Client: How does a small binder engage a surface where charged arginines lie beside hydrophobic side chains and exposed backbone? My target is a TNase-like domain-containing protein from Gammaproteobacteria.

Its sequence is: MQRYLFAALLITTMPGSAEVITCRVIGIADGNAFSCRTAEGQRLRVRMAEIDAPDLKQPYGSQARQTLSSHVFGKDVFLTIKGRDDQGRTLARVRAGDVDVNSDMVRTGTAWAYRGQLNDRTLLDLEAVAREFKRGIWSLHKSEQQPPWEWRKQTRSAAR

My starting minibinder, 63 residues long, is: AIDLSKLGKGEREEAEEPIIFFATMLMNKGGFSDDEIVAKLVEQFPDVLESSLRQTFEDLLNA

The two are predicted to dock like this:
Amino acid sequence: MQRYLFAALLITTMPGSAEVITCRVIGIADGNAFSCRTAEGQRLRVRMAEIDAPDLKQPYGSQARQTLSSHVFGKDVFLTIKGRDDQGRTLARVRAGDVDVNSDMVRTGTAWAYRGQLNDRTLLDLEAVAREFKRGIWSLHKSEQQPPWEWRKQTRSAAR
Amino acid sequence: AIDLSKLGKGEREEAEEPIIFFATMLMNKGGFSDDEIVAKLVEQFPDVLESSLRQTFEDLLNA
């Protein structure tokens, strides 16, 4: 089993192949991340690929966590693997039933499309519409609409 | 009381799963501070060492 899991991990990270796995969601960290367990019993820390929701302490952070939780908590979800981040989290597009959760989070104004490495450019269109209709984050005062990557820089700078 | 830090990885993750799930349910309900959530974890899982419950919750928050 352990040898096969290492081989399966290599398969899931191979270039040019779309890797899709099923995972039971057991806990929600924030609007960006959750933990789940695969059918093989492996625990994964999953980071939502290509989007960035407010951190838990940031304005709209609790709402973003609740929205993600409402889609995925306690359910089997399908993960389309995009890679791993520096913290060892699995980067994935997430589908719950018929719902593309990454896209829905942007469409409802619950997350930014992350421009740093964006492969699905429809996320930019979804964000533009969410902004136009003042959905979620976009209904807040302008001072509360700080992108999470700027919030993190500000928090690190203040801690110095 | 059981100290989860002394379990092998597989046993620890199995024991942690209901704790993580219950903590997430409390967070979904809302209205609890972190210390209140830990207190409810101690109440729900009396056989598990409090420091292990707190660590499991803190690891969840930093996932």

Consultant: It has to cover the nonpolar parts while giving buried polar groups a partner. The structures and binding effects I describe all come from computation, not experiment.

Client: The first trial is Leu60Ala, in the binder's third helix, where leucine rests against target Gly27. Does it cost us any binding?

Consultant: Yes, a great deal is predicted to be lost, and the binder has no reliable placement. Glycine has no side chain, so a partner probably needs more reach than alanine offers to meet it.

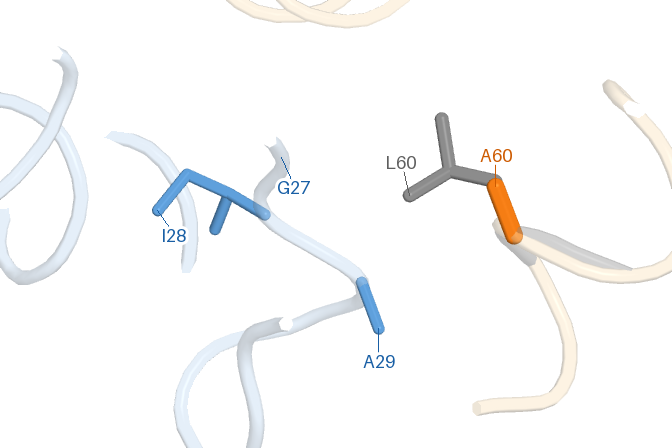
Leu60Ala is overlaid on the earlier pose near target Gly27, with the old side chain gray, the new one orange and target residues blue. Each close-up shows one of several predicted models, with close polar atoms joined by dashes; only those that persist from model to model count as bonds in the text.

Client: Binder Phe21, in the first helix, contacts target Ile26, Phe73 and Gly74. Might Phe21Leu bind more poorly?

Consultant: Yes, much poorer binding is expected, with no dependable pose. Hydrophobicity alone seems insufficient; the shorter, branched leucine may fit this patch badly.

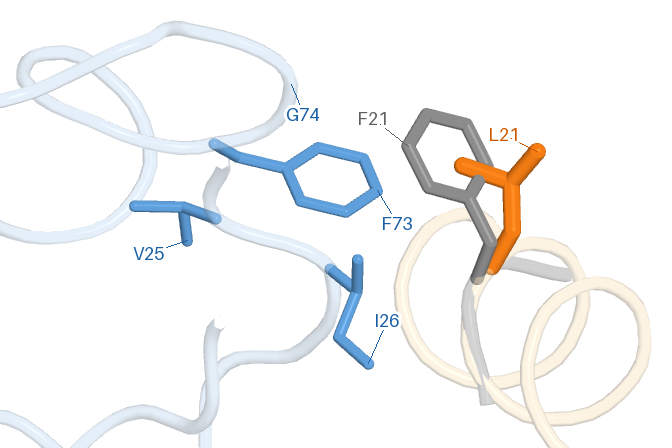
Phe21Leu is overlaid on the earlier pose beside target Ile26, Phe73 and Gly74.

Client: Binder Glu13 touches target Arg43 and hydrogen-bonds to it through its backbone, while Glu17 contacts target Ile26 and forms a salt bridge with Arg37. Is binding worse or better with Glu13Asp/Glu17Arg?

Consultant: Far worse, most likely, and the pose is uncertain. The new arginine could repel target Arg37, though this trial cannot separate the two changes.

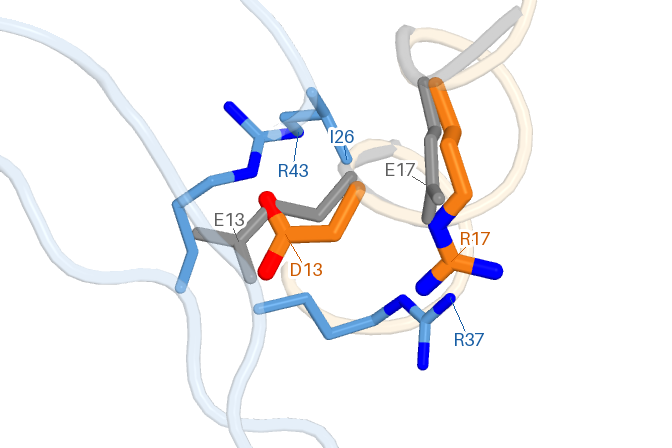
Glu13Asp/Glu17Arg is overlaid on the earlier pose near target Ile26, Arg37 and Arg43.

Client: Binder Met27 lies against target Arg65 and bonds to it through its backbone. Binder Asn28 hydrogen-bonds to target Arg65 and Ser69, and through its backbone to Gln66. Does Met27His/Asn28Thr cost us anything?

Consultant: Yes, the predicted loss is large, and no trustworthy pose emerges. Threonine may be too short to reproduce asparagine's bonds, but the histidine could also contribute.

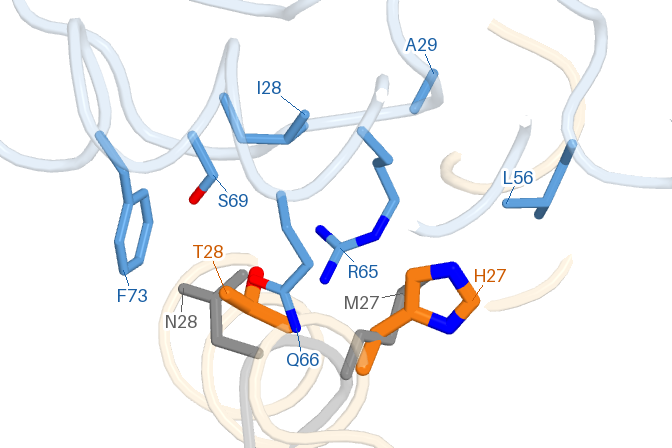
Met27His/Asn28Thr is overlaid on the earlier pose near target Arg65, Gln66 and Ser69.

Client: Might Glu13Tyr/Asn28Thr bind more poorly? It replaces that same asparagine and the glutamate beside target Arg43.

Consultant: Yes, far poorer binding is expected, again without a settled placement. Suspicion falls on Asn28Thr, common to both pairs, although neither isolates it.

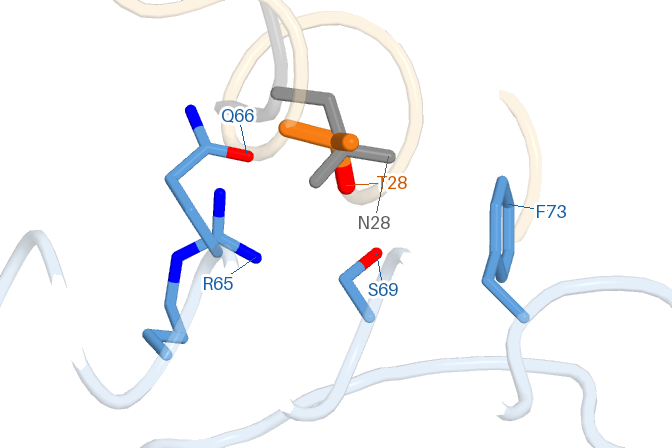
Asn28Thr is overlaid on the earlier pose beside target Arg65, Gln66 and Ser69.

Client: Glu17Leu alters only the binder residue that meets target Ile26 and Arg37. Does binding get worse or better?

Consultant: Much worse, most likely, and the binder cannot be placed with assurance. Leucine could still touch isoleucine but cannot form a salt bridge, which suggests the charge matters.

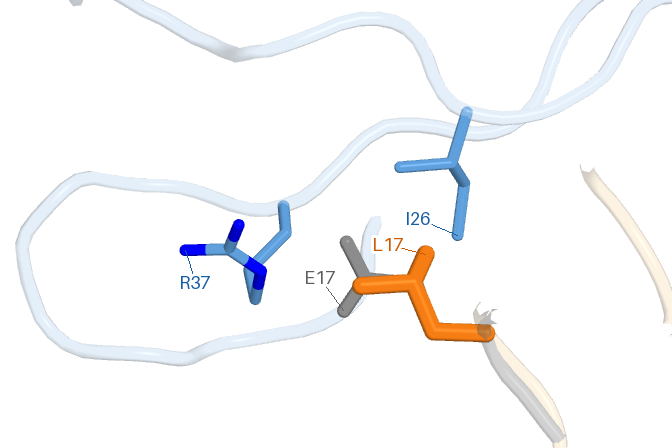
Glu17Leu is overlaid on the earlier pose beside target Ile26 and Arg37.

Client: Still on the starting design, binder Met25 leans on target Phe73. Does Met25Lys cost us binding?

Consultant: No, it gains predicted binding and is carried forward in the best design so far. Lysine also touches Phe73, plausibly with its hydrocarbon stretch while its charge stays in water. That unchanged contact doesn't explain the gain.

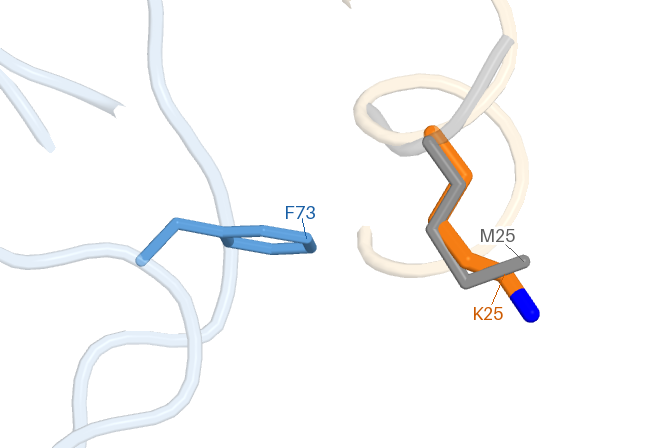
Met25Lys is shown beside target Phe73.

Client: Binder Thr24 sits against target Gly27, Ile28 and Phe73, hydrogen-bonding to the Ile28 backbone. Might Thr24Asn bind more poorly?

Consultant: Yes, it should bind far more poorly. Asparagine keeps that bond and adds one to target Arg65, but no longer nestles against Ile28. Binder Phe21 also loses target Ile26 and Gly74, and binder Lys25 loses Phe73. An extra hydrogen bond apparently cannot repay the looser fit.

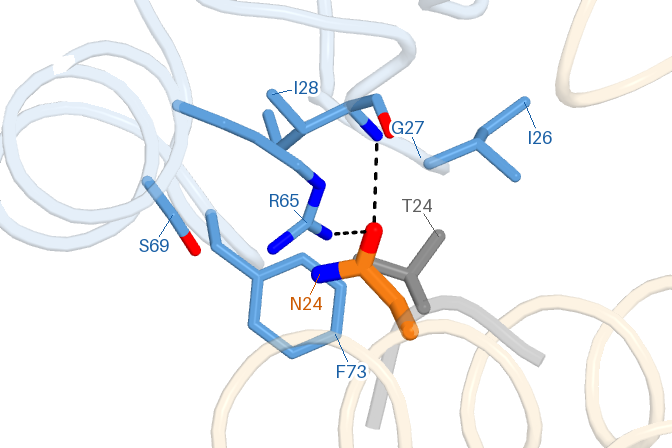
Thr24Asn is shown with target Gly27, Ile28, Arg65 and Phe73.

Client: Phe21Met/Leu49Ala replaces the ring on target Ile26, Phe73 and Gly74, plus a binder loop residue with no steady target contact. Is binding worse or better?

Consultant: Better, most likely, so both changes join Lys25. Met21 holds Ile26 and Phe73 but not Gly74, Ala49 makes no lasting contact, and binder Thr24 loses its hydrogen bond. Unbranched, flexible methionine may fit where leucine does not, but neither change can take the credit alone.

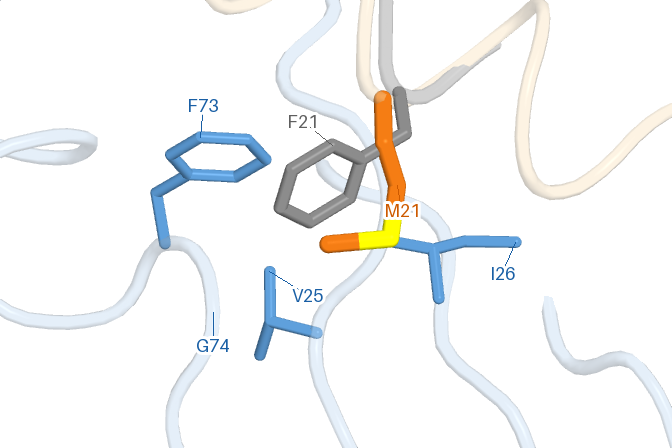
Phe21Met is shown with target Ile26, Phe73 and Gly74.

Client: Binder Ile20 now touches target Ile26, and Asn28 still bonds to target Arg65, Gln66 and Ser69. Does Ile20Met/Asn28His cost us anything?

Consultant: Yes, modelled binding falls sharply. Met20 contacts target Arg43 instead, and His28 keeps the Gln66 and Ser69 bonds but loses Arg65. Binder Met21 and Thr24 gain bonds to the target backbone, yet either lost contact may outweigh them.

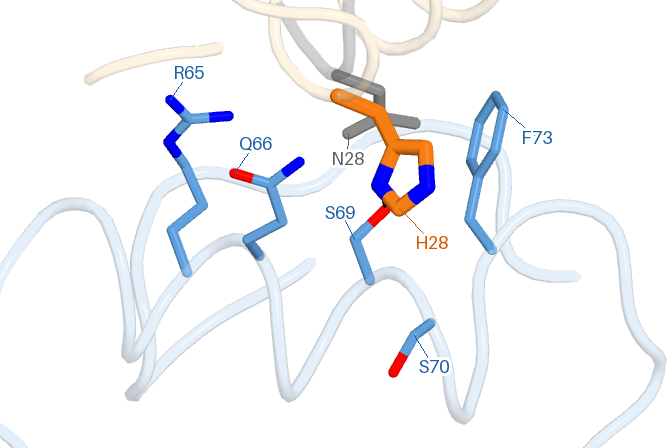
Asn28His is shown with target Arg65, Gln66 and Ser69.

Client: Binder Glu13 and Glu16 both engage target Arg43, the latter by a salt bridge. Might Glu13Ile/Glu16Thr bind more poorly?

Consultant: Yes, much weaker binding is expected. Neither new residue keeps a steady contact, and the binder shifts. Together the glutamates probably anchor this end of the helix.

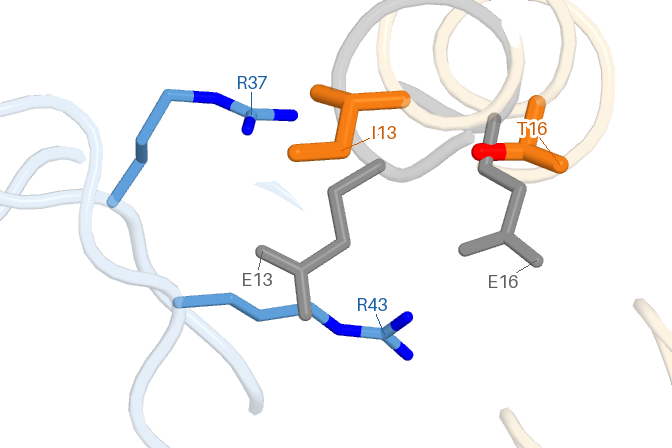
Glu13Ile/Glu16Thr is shown with target Arg37 and Arg43.

Client: Can you tell me whether binding gets worse or better with Glu17Met, at the contact with target Ile26 and Arg37?

Consultant: Far worse, most likely. Methionine retains Ile26 but gives up Arg37, although binder Thr24 regains its hydrogen bond. As with leucine, the missing charge is the likely cause.

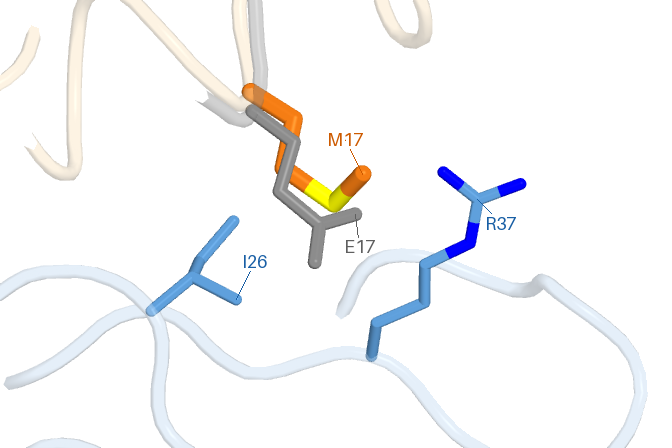
Glu17Met is shown with target Ile26 and Arg37.

Client: Does Glu17Asp, which shortens that same partner of target Ile26 and Arg37, cost us binding?

Consultant: Yes, predicted binding drops, though less severely. Aspartate touches Ile26 and forms salt bridges with both target Arg37 and Arg43, and binder Thr24 again recovers its bond. The contacts don't explain the loss; glutamate's longer reach may give better geometry.

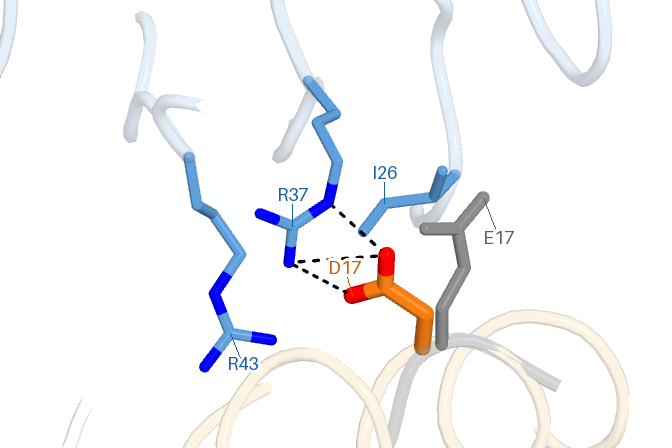
Glu17Asp is shown with target Ile26, Arg37 and Arg43.

Client: In the best design so far, the binder's terminal Ala63 only grazes target Ala29, Arg45 and Arg89. Might Ala63Leu bind more poorly?

Consultant: No; it should bind better, and the change is kept. Leucine settles against target Ala29, Ala33, Phe34, Ser35 and Arg45, with its backbone hydrogen-bonded to Arg89. Binder Thr24's bond also returns. The larger side chain probably covers strand surface that alanine leaves open.

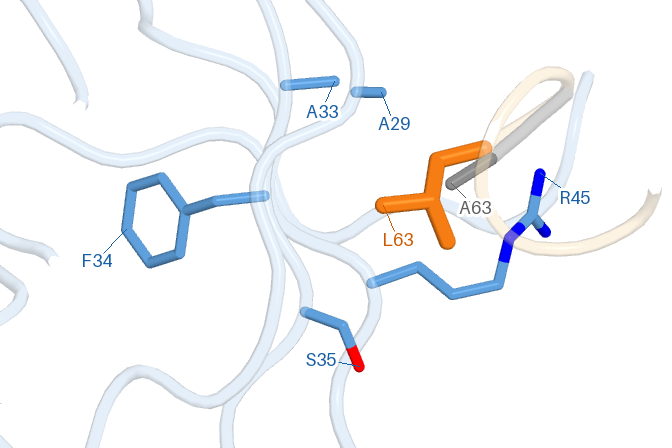
Ala63Leu is shown with target Ala29, Ala33, Phe34, Ser35 and Arg45.

Client: Asn28Leu replaces the binder's hydrogen-bonding partner for target Arg65, Gln66 and Ser69. Is binding worse or better?

Consultant: Much worse, most likely. Leucine touches those residues but bonds to none, and the pose moves. Binder Thr24 loses its bond, and Leu63 loses target Ala33 and its Arg89 bond. Taken with the threonine and histidine variants, this suggests a need for both asparagine's polarity and its shape.

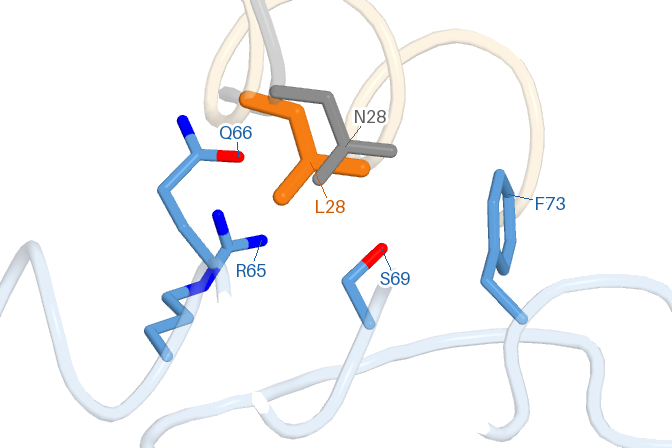
Asn28Leu is shown with target Arg65, Gln66 and Ser69.

Client: Binder Thr24 meets target Gly27, Ile28 and Phe73 and bonds to the Ile28 backbone, while Lys25 touches Phe73. Does Thr24Val/Lys25Phe cost us anything?

Consultant: Yes, a large loss is predicted, with no credible pose. Valine mimics threonine's shape without its hydroxyl, and phenylalanine might crowd Phe73. Either could be responsible.

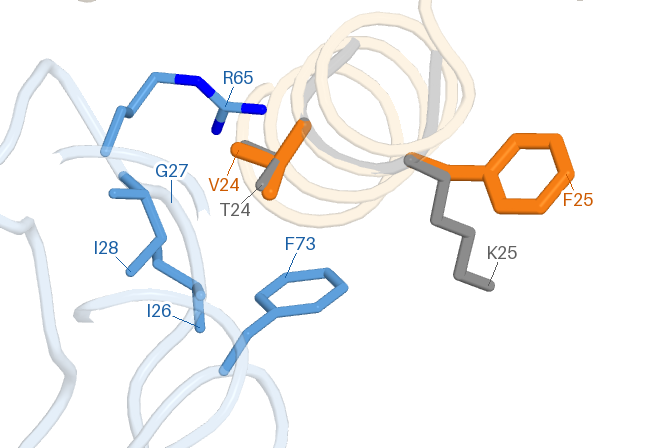
Thr24Val/Lys25Phe is overlaid on the earlier pose near target Gly27, Ile28 and Phe73.

Client: Which design comes out best overall?

Consultant: The one carrying Phe21Met/Met25Lys/Leu49Ala/Ala63Leu. Its interface is confidently modelled, and it is predicted to bind far better than the start.

Its sequence is: AIDLSKLGKGEREEAEEPIIMFATKLMNKGGFSDDEIVAKLVEQFPDVAESSLRQTFEDLLNL

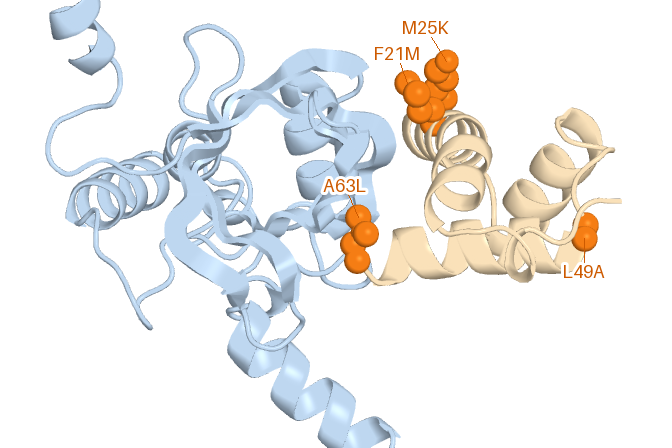
The final complex shows the target in pale blue and the binder in pale orange, with side chains that differ from the start as orange spheres.

Client: So what does this target want from a binder?

Consultant: The predictions favor a helix with acidic residues at one end, a close-fitting middle and hydrogen bonds at the other. Binder Glu13 and Glu16 engage target Arg43, and position 17 prefers glutamate for target Arg37. In the middle, binder Ile20, Met21 and Lys25 cover target Ile26 and Phe73, while the small, polar Thr24 fits against target Gly27 and Ile28. Binder Asn28 supplies the bonds to target Arg65, Gln66 and Ser69. Beyond that helix, leucine is favored over alanine at both 60 and 63.

The predictions argue against removing the acids, shortening Glu17, putting leucine at 21, or replacing Thr24 or Asn28, though some of that evidence comes from paired changes. Fit appears to matter more here than simply adding polar contacts.